# Mutating a minibinder against coiled-coil domain-containing protein 103

The target is coiled-coil domain-containing protein 103 from Tetraselmis sp. GSL018, possibly a single domain of it. Its site is a mostly helical surface where alanines and leucines lie beside acidic and basic patches. All structures and effects on binding come from a prediction model, not from laboratory tests.

Target sequence: MVPAWEFAADGRKRAPTQFSGGESALCSSAPREKPSSAGDFEREWRRNCKSANEKYGYLRLCGPELLKALFKVEVSAGVLSGILQAVDEAWLTFAAAADEGAGGSALEEADFVARALESIAASGRFSLTVRLVGADGKRAAGRILGNLEAAVAAAEAQRGGGLEDEQGAAPPPRSGASLTAENLSSLRKLYNV

Starting binder, 63 residues: QSPKEMLEEIKRLKKEYPNEDLRENLERFEKILKKMIEEGNSPAKIRKLFKFFMAIFKARAAQ

Predicted starting complex, target first:
């Protein structure tokens, strides 16, 4: 009997002990490969990622750098709206599943979300495309960013309020990442929310 | 603070806050915590995530 549950944590090697956890029931579907092009991404997205969890997992498989490269020229409004809705629905589930043994945390998942949004917003013609995502896409973007801002505010309050009752606020979170109040404000402007 | 007490707190908050975005977050938090309990996660891990969810809730509710 093997009690360990290991989701593919994307981009990170699993612990050195491989007690057969790599082939969990959640990975029994044909393993997805990273897309070679935006067209390959869109085909996999539409045909083989049925749920928000599967769509979000595919975004995590790609990672922020590949997403930026795939959509360098553009991202279609339909794909962008679908990405926003899948992220809004699923990212907290993945934050809950984050592996603490690898240093993962809910805030690291929030950081991935911020980086993914940033990478996609770097696409060509993004200022035009984002205006075309429709009410559902716009609502999803606002909810994502509101929840990320709340996560940042909560993390800052936890550091500043627990042990030090000082007027000077601690520096921004040192996640070494895009999850900062400044970056989230920039993302709100880019996503027009 | 047991996992069952954490779920009861979320149910109470869903009744108190009619705001659609807050309620949707609380429903997601509840579903996730229930699944973690079913999967046998430690109470310490469940508590840590519950604190994260409640911090998000409080920050959103203050807006």
């Amino acid at each position: 009997m093997v009690p360990a549950w290991e989701f593919a944590a994307d981009g990170r090697k699993r612990a050195p002990t491989q007690f057969s956890g790599g082939e969990s029931a959640l990975c029994s579907s044909a393993p997805r490969e990273k897309p070679s092009s935006a067209g390959d991404f869109e085909r996999e997205w539409r045909r083989n990622c049925k749920s928000a969890n599967e769509k979000y997992g595919y975004l995590r498989l790609c990672g922020p750098e590949l997403l930026k490269a795939l959509f360098k020229v553009e991202v279609s409004a339909g794909v962008l709206s679908g990405i926003l809705q899948a992220v809004d629905e699923a990212w907290l589930t993945f934050a809950a599943a984050a592996d603490e043994g690898a240093g993962g945390s809910a805030l690291e998942e929030a950081d991935f979300v911020a980086r993914a949004l940033e990478s996609i917003a770097a696409s060509g013609r993004f200022s035009l495309t984002v205006r075309l995502v429709g009410a559902d896409g716009k609502r999803a973007a606002g909810r994502i960013l509101g929840n990320l801002e709340a996560a940042v505010a909560a993390a800052e309050a936890q550091r500043g309020g627990g042990l030090e009752d000082e007027q000077g606020a601690a520096p921004p979170p040192r996640s070494g990442a895009s999850l900062t109040a400044e970056n989230l404000s920039s993302l709100r402007k880019l996503y027009n929310v | 603070q047991s996992p069952k007490e954490m779920l009861e707190e979320i149910k109470r908050l869903k009744k108190e806050y009619p705001n659609e975005d807050l309620r949707e977050n609380l429903e997601r938090f509840e579903k996730i915590l229930k699944k973690m309990i079913e999967e046998g996660n430690s109470p310490a891990k469940i508590r840590k995530l519950f604190k994260f969810f409640m911090a998000i809730f409080k920050a959103r509710a203050a807006q």

Each candidate mutates the incumbent, the best binder so far, and is compared with it.

## The charged patches and the edge of helix 3

The first candidate carries E24Q/A55Q. Binder E24 forms a salt bridge with target R143, while A55 grazes target A154. The candidate is predicted to underperform the starting design. Q24 hydrogen-bonds to target R143, and Q55 reaches target A154 and Q158. These contacts may not repay the lost charge pair, though neither mutation is isolated.

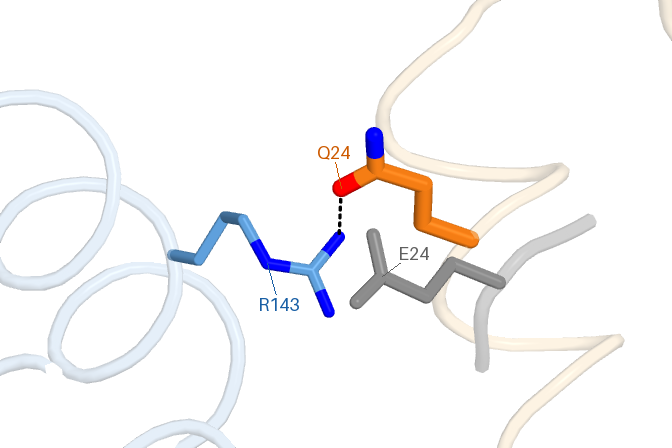
E24Q beside target R143, with the old side chain gray, the new one orange and target residues blue. The close-ups each come from a single predicted structure, whose polar contacts are dashed; some don't hold up in repeat predictions, and the text doesn't count them.

A55R alone replaces the same lightly touching alanine. Incorporating it is expected to reduce affinity. R55 pairs with target D99, but binder I32 loses target L92 and binder F52 moves off target A151. The longer side chain probably disturbs nearby packing.

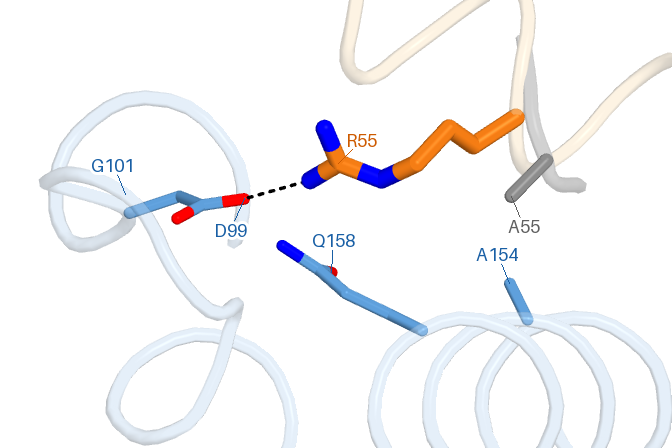
A55R with target D99, G101, A154 and Q158.

In F29Y/K31R/L49I, binder F29 starts against target L92 and L49 against target A96, while K31 has no lasting contact. This candidate is predicted to outperform the incumbent and takes its place. Y29 and I49 keep their partners, and both R31 and binder R28 now form salt bridges with target E89. Better charge pairing is a plausible cause, but the credit is shared.

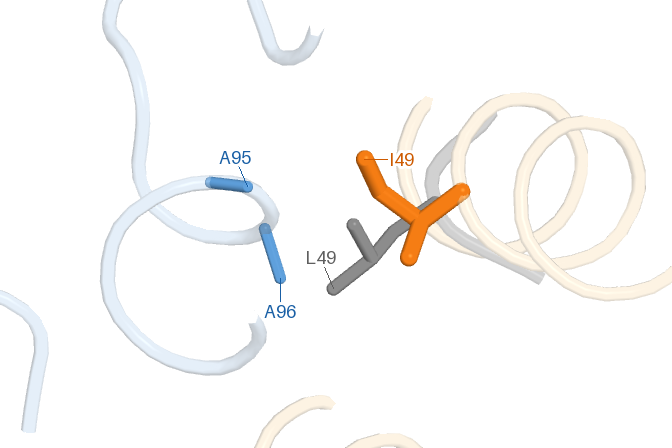
L49I beside target A95 and A96.

E24S/Y29R replaces a glutamate now paired with target R139 and R143, and the tyrosine on target L92. In the model, it strongly disfavors binding. The binder shifts, S24 only brushes target R143, and binder D21 loses its salt bridges, although R29 still meets target L92. Weaker pairing with the basic patch may contribute.

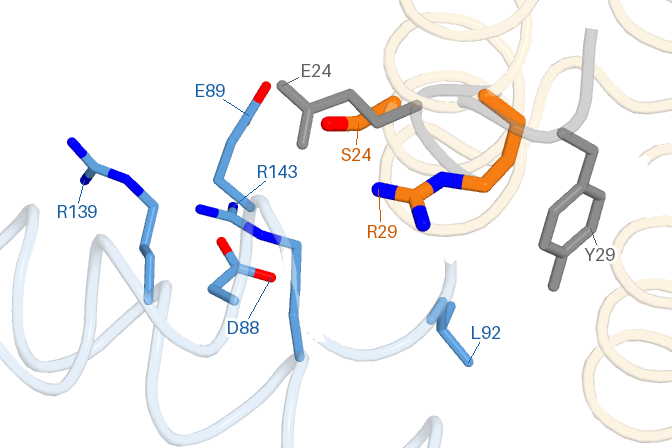
E24S/Y29R with target D88, E89, L92, R139 and R143.

E24K/K45E reverses the charge of that glutamate and of binder K45, which skims target A96 to A98. Predicted affinity ends up much lower. K24 lies near target R143 and E45 grazes target E100, while binder D21 loses target R139. Repulsion between like charges is a likely cost.

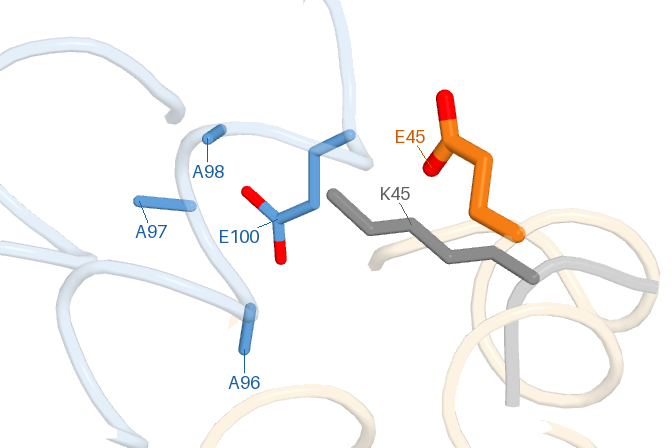
K45E with target A96, A97, A98 and E100.

## The end of helix 2 and the central face

M36E replaces a methionine in slight contact with target A96. As a result, much of the computed affinity is lost. E36 finds no stable partner. The contacts explain little, but a carboxylate may be costly beside this nonpolar surface.

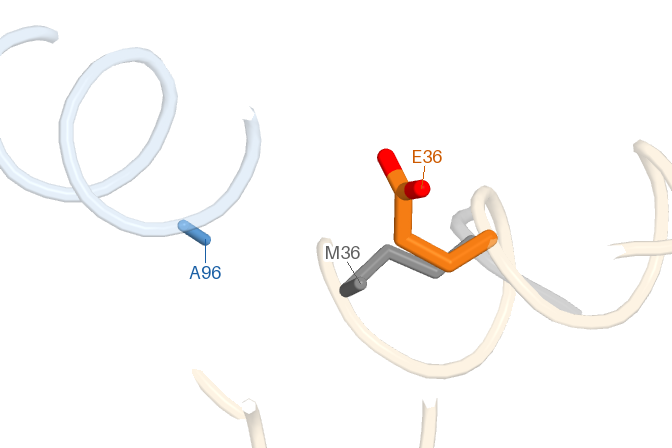
M36E beside target A96.

E39Y/R60M changes binder E39, which has no regular partner, and R60, which rests on target G146 and A150 and hydrogen-bonds to target N147. The candidate is predicted to outperform the incumbent, and both mutations carry forward. M60 keeps target A150, Y39 packs against target A4 and W5, and binder K35 and M36 also meet that tryptophan. The wider nonpolar interface may explain the gain.

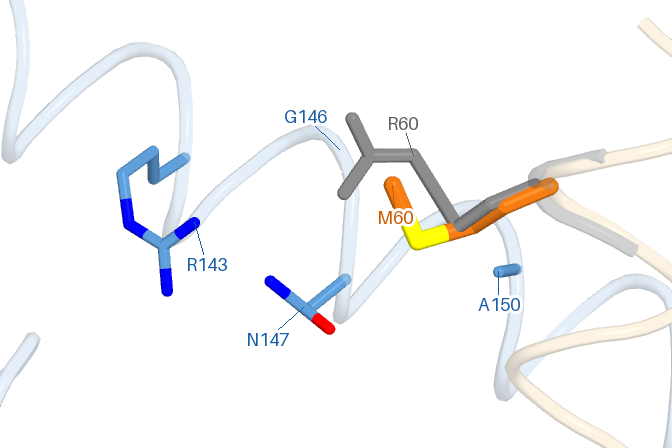
R60M with target R143, G146, N147 and A150.

I32K/K45Y/F53N alters three binder residues: I32 contacts target W5, L92 and T93, K45 hydrogen-bonds to the backbone of target A98, and F53 lies on target L92. Incorporating the set is expected to reduce affinity sharply. The model cannot place this binder reliably, possibly because polar groups replace the hydrophobic cover over target L92.

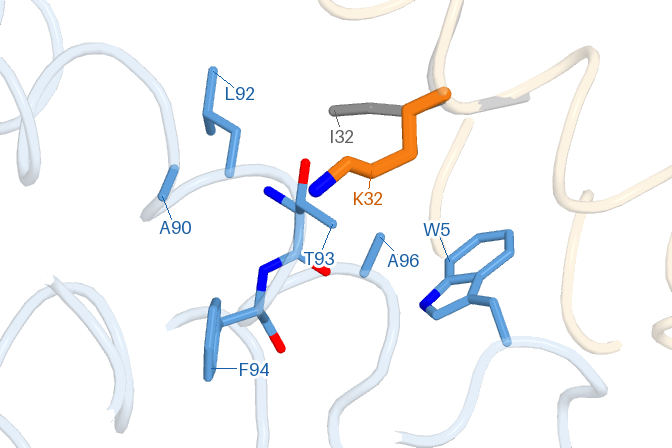
I32K, laid onto the earlier design's pose, with target W5, L92, T93 and A96.

M36E returns in the current incumbent, where the methionine packs against target W5. The incumbent remains the better predicted binder. E36 again has no lasting contact, and binder K35 and Y39 lose the tryptophan too. Both results suggest that this position suits a nonpolar side chain.

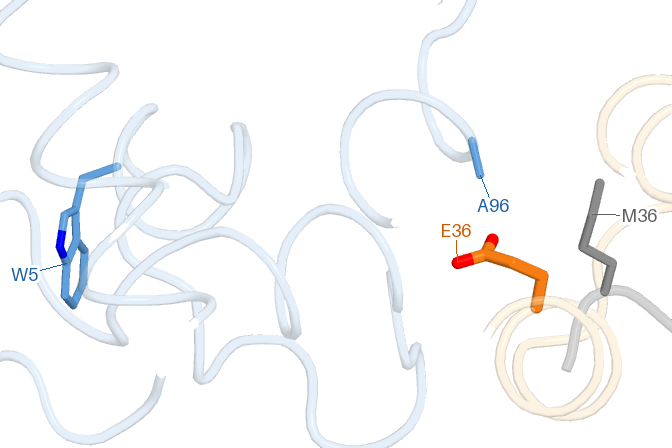
M36E with target W5 and A96.

## The polar contacts of helix 2

In E20A/N25S/Y29N, binder E20 starts paired with target R139, N25 hydrogen-bonds to target R143 and N147, and Y29 lightly touches target L92 and N147. The combination strongly disfavors binding in the model. No reliable placement emerges. The shorter side chains may fail to reach their partners, but their effects cannot be separated.

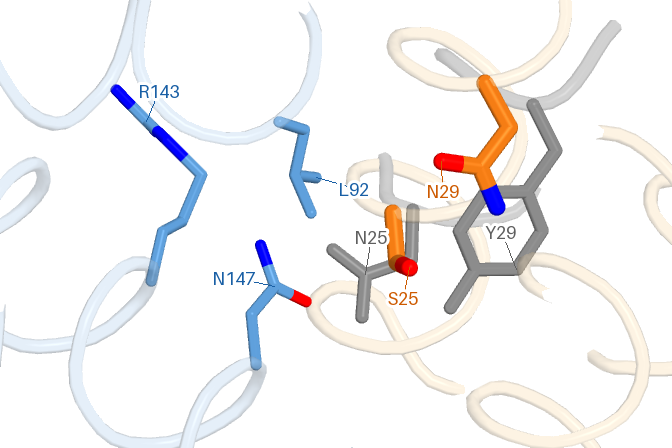
N25S/Y29N with target L92, R143 and N147.

R28F/N41E/M60R replaces the binder arginine paired with target D88 and E89, a loop asparagine grazing target P3 and A4, and the methionine on target A150. It appears to leave predicted affinity far lower. F28 packs against target E89 and L92, E41 meets target W5, and R60 recovers its original contacts. Losing the salt bridges at the acidic patch is a likely cost, and binder D21 and E24 also release target R139.

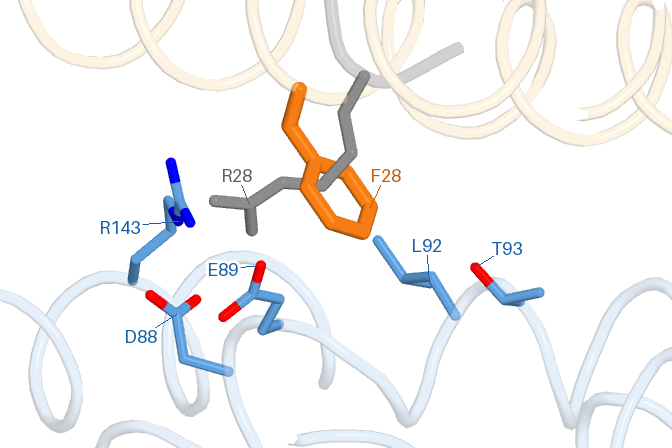
R28F with target D88, E89, L92, T93 and R143.

## The middle of helix 3

F53M replaces a phenylalanine resting on target L92. Computed affinity is gained, and the candidate becomes the incumbent. M53 keeps that contact, binder F52 adds target W91 and L92, and binder M36 reaches target A96, although binder K48 loses its salt bridge with target E100. The flexible methionine probably lets its neighbors fit more closely.

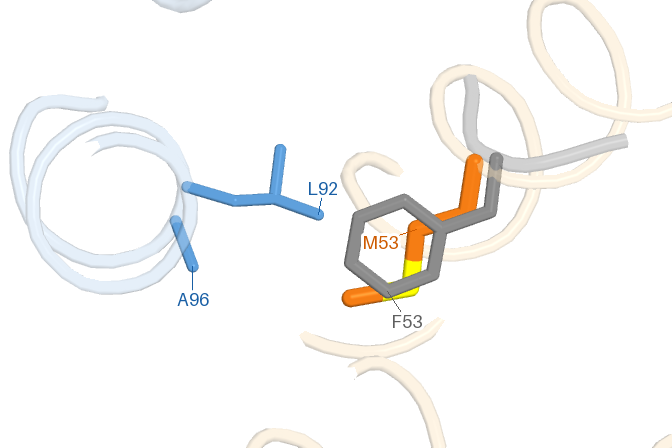
F53M beside target L92 and A96.

K48R changes that lysine, now without a stable partner. The candidate roughly matches the incumbent in predicted binding and is not kept. R48 restores the salt bridge with target E100, which suggests that this peripheral pair adds little.

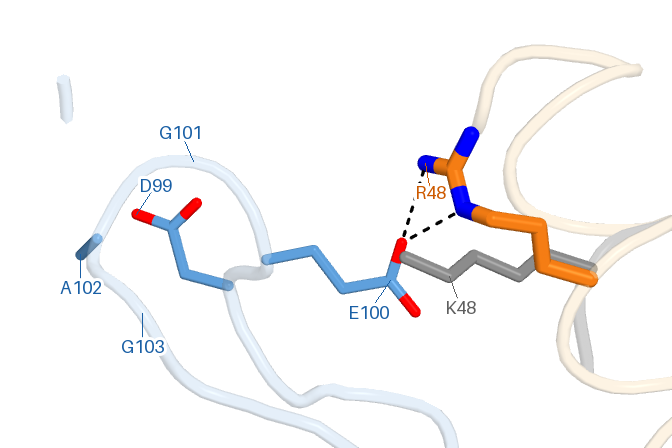
K48R beside target D99, E100 and G101.

N25H/F52E/A55W replaces binder N25, bonded to target R143 and N147; F52, seated among target W91, L92, A106, L107 and A151; and A55, grazing target A154. Incorporating these is expected to cut affinity severely. The model finds no dependable arrangement. A charge in the hydrophobic pocket is a plausible cause, though the other mutations may contribute.

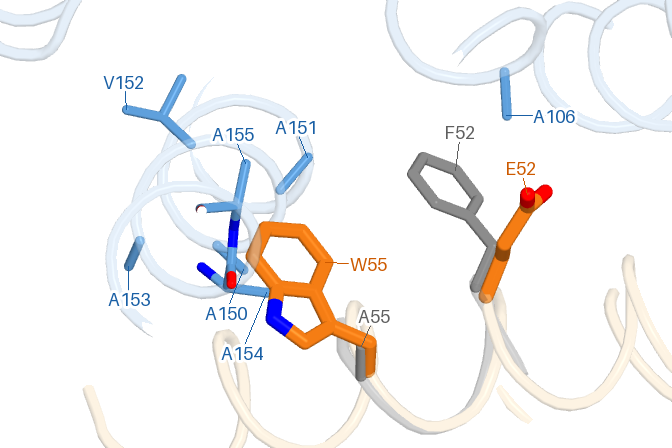
F52E/A55W, laid onto the earlier design's pose, with target A106, A150, A151 and A154.

F52L alone puts leucine in place of the phenylalanine in that pocket. The incumbent is by far the better predicted binder. The candidate cannot be positioned with confidence, suggesting that the pocket needs the ring's size or shape as well as its nonpolar character.

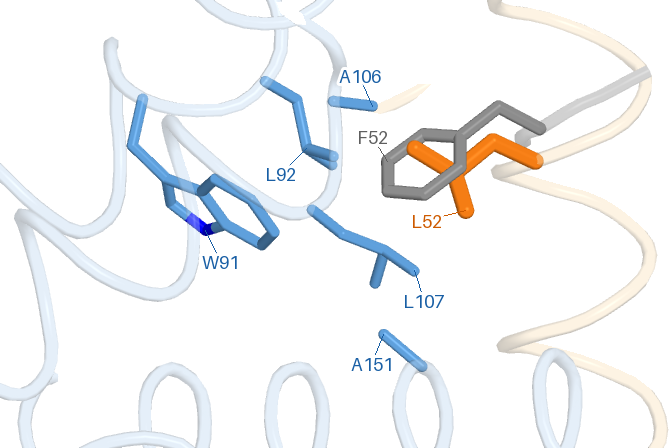
F52L with target W91, L92, A106, L107 and A151.

K35R/F52L combines the same pocket mutation with a change to the lysine lying on target W5. The pair strongly disfavors modelled binding. Placement is again uncertain. F52L alone suffices for such a loss, so little can be inferred about R35.

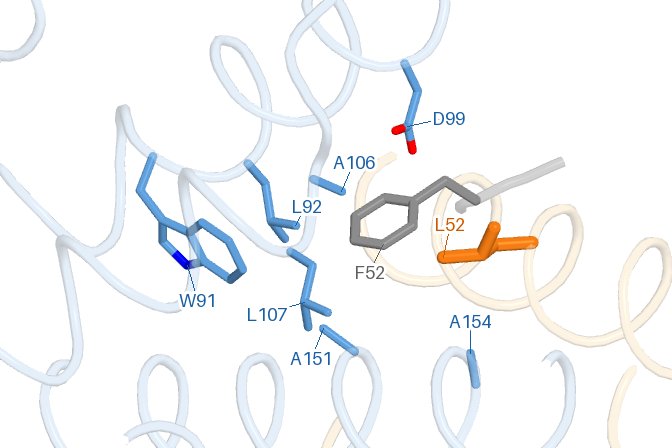
F52L with target W91, L92, A106, L107 and A151, and D99 and A154 also drawn.

## The complete interface

The best design carries F29Y/K31R/E39Y/L49I/F53M/R60M. It is predicted to bind far better than the starting design, with a confidently modelled interface.

Final sequence: QSPKEMLEEIKRLKKEYPNEDLRENLERYERILKKMIEYGNSPAKIRKIFKFMMAIFKAMAAQ

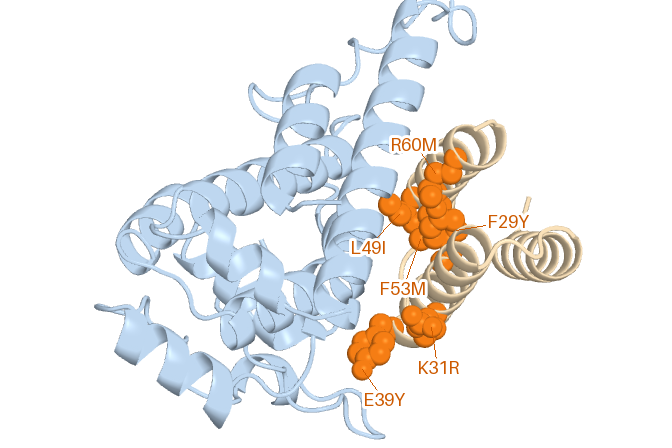
The final complex, with the target pale blue, the binder pale orange and side chains that differ from the start as orange spheres.

The predictions favor a hydrophobic center, with binder F52 filling the pocket around target W91, L107 and A151, and flexible M53 on target L92. Binder Y29, I32, M36 and I49 cover target L92 to A96, while I56, A59 and M60 lie over target A150. Binder Y39 and K35 extend the packing to target W5.

Around this center, the predictions favor complementary polar groups: acidic binder residues at 20, 21 and 24 facing target R139 and R143, N25 hydrogen-bonding to target R143 and N147, and arginines at 28 and 31 facing the acidic target D88 and E89. Much of this support comes from combined mutations and modelled contacts.

The predictions argue most directly against leucine at binder position 52, glutamate at 36 and arginine at 55, each tried alone. Combined mutations also caution against removing the acid at 24 or placing polar residues at 32 and 53. An added salt bridge at the rim does not by itself raise predicted affinity.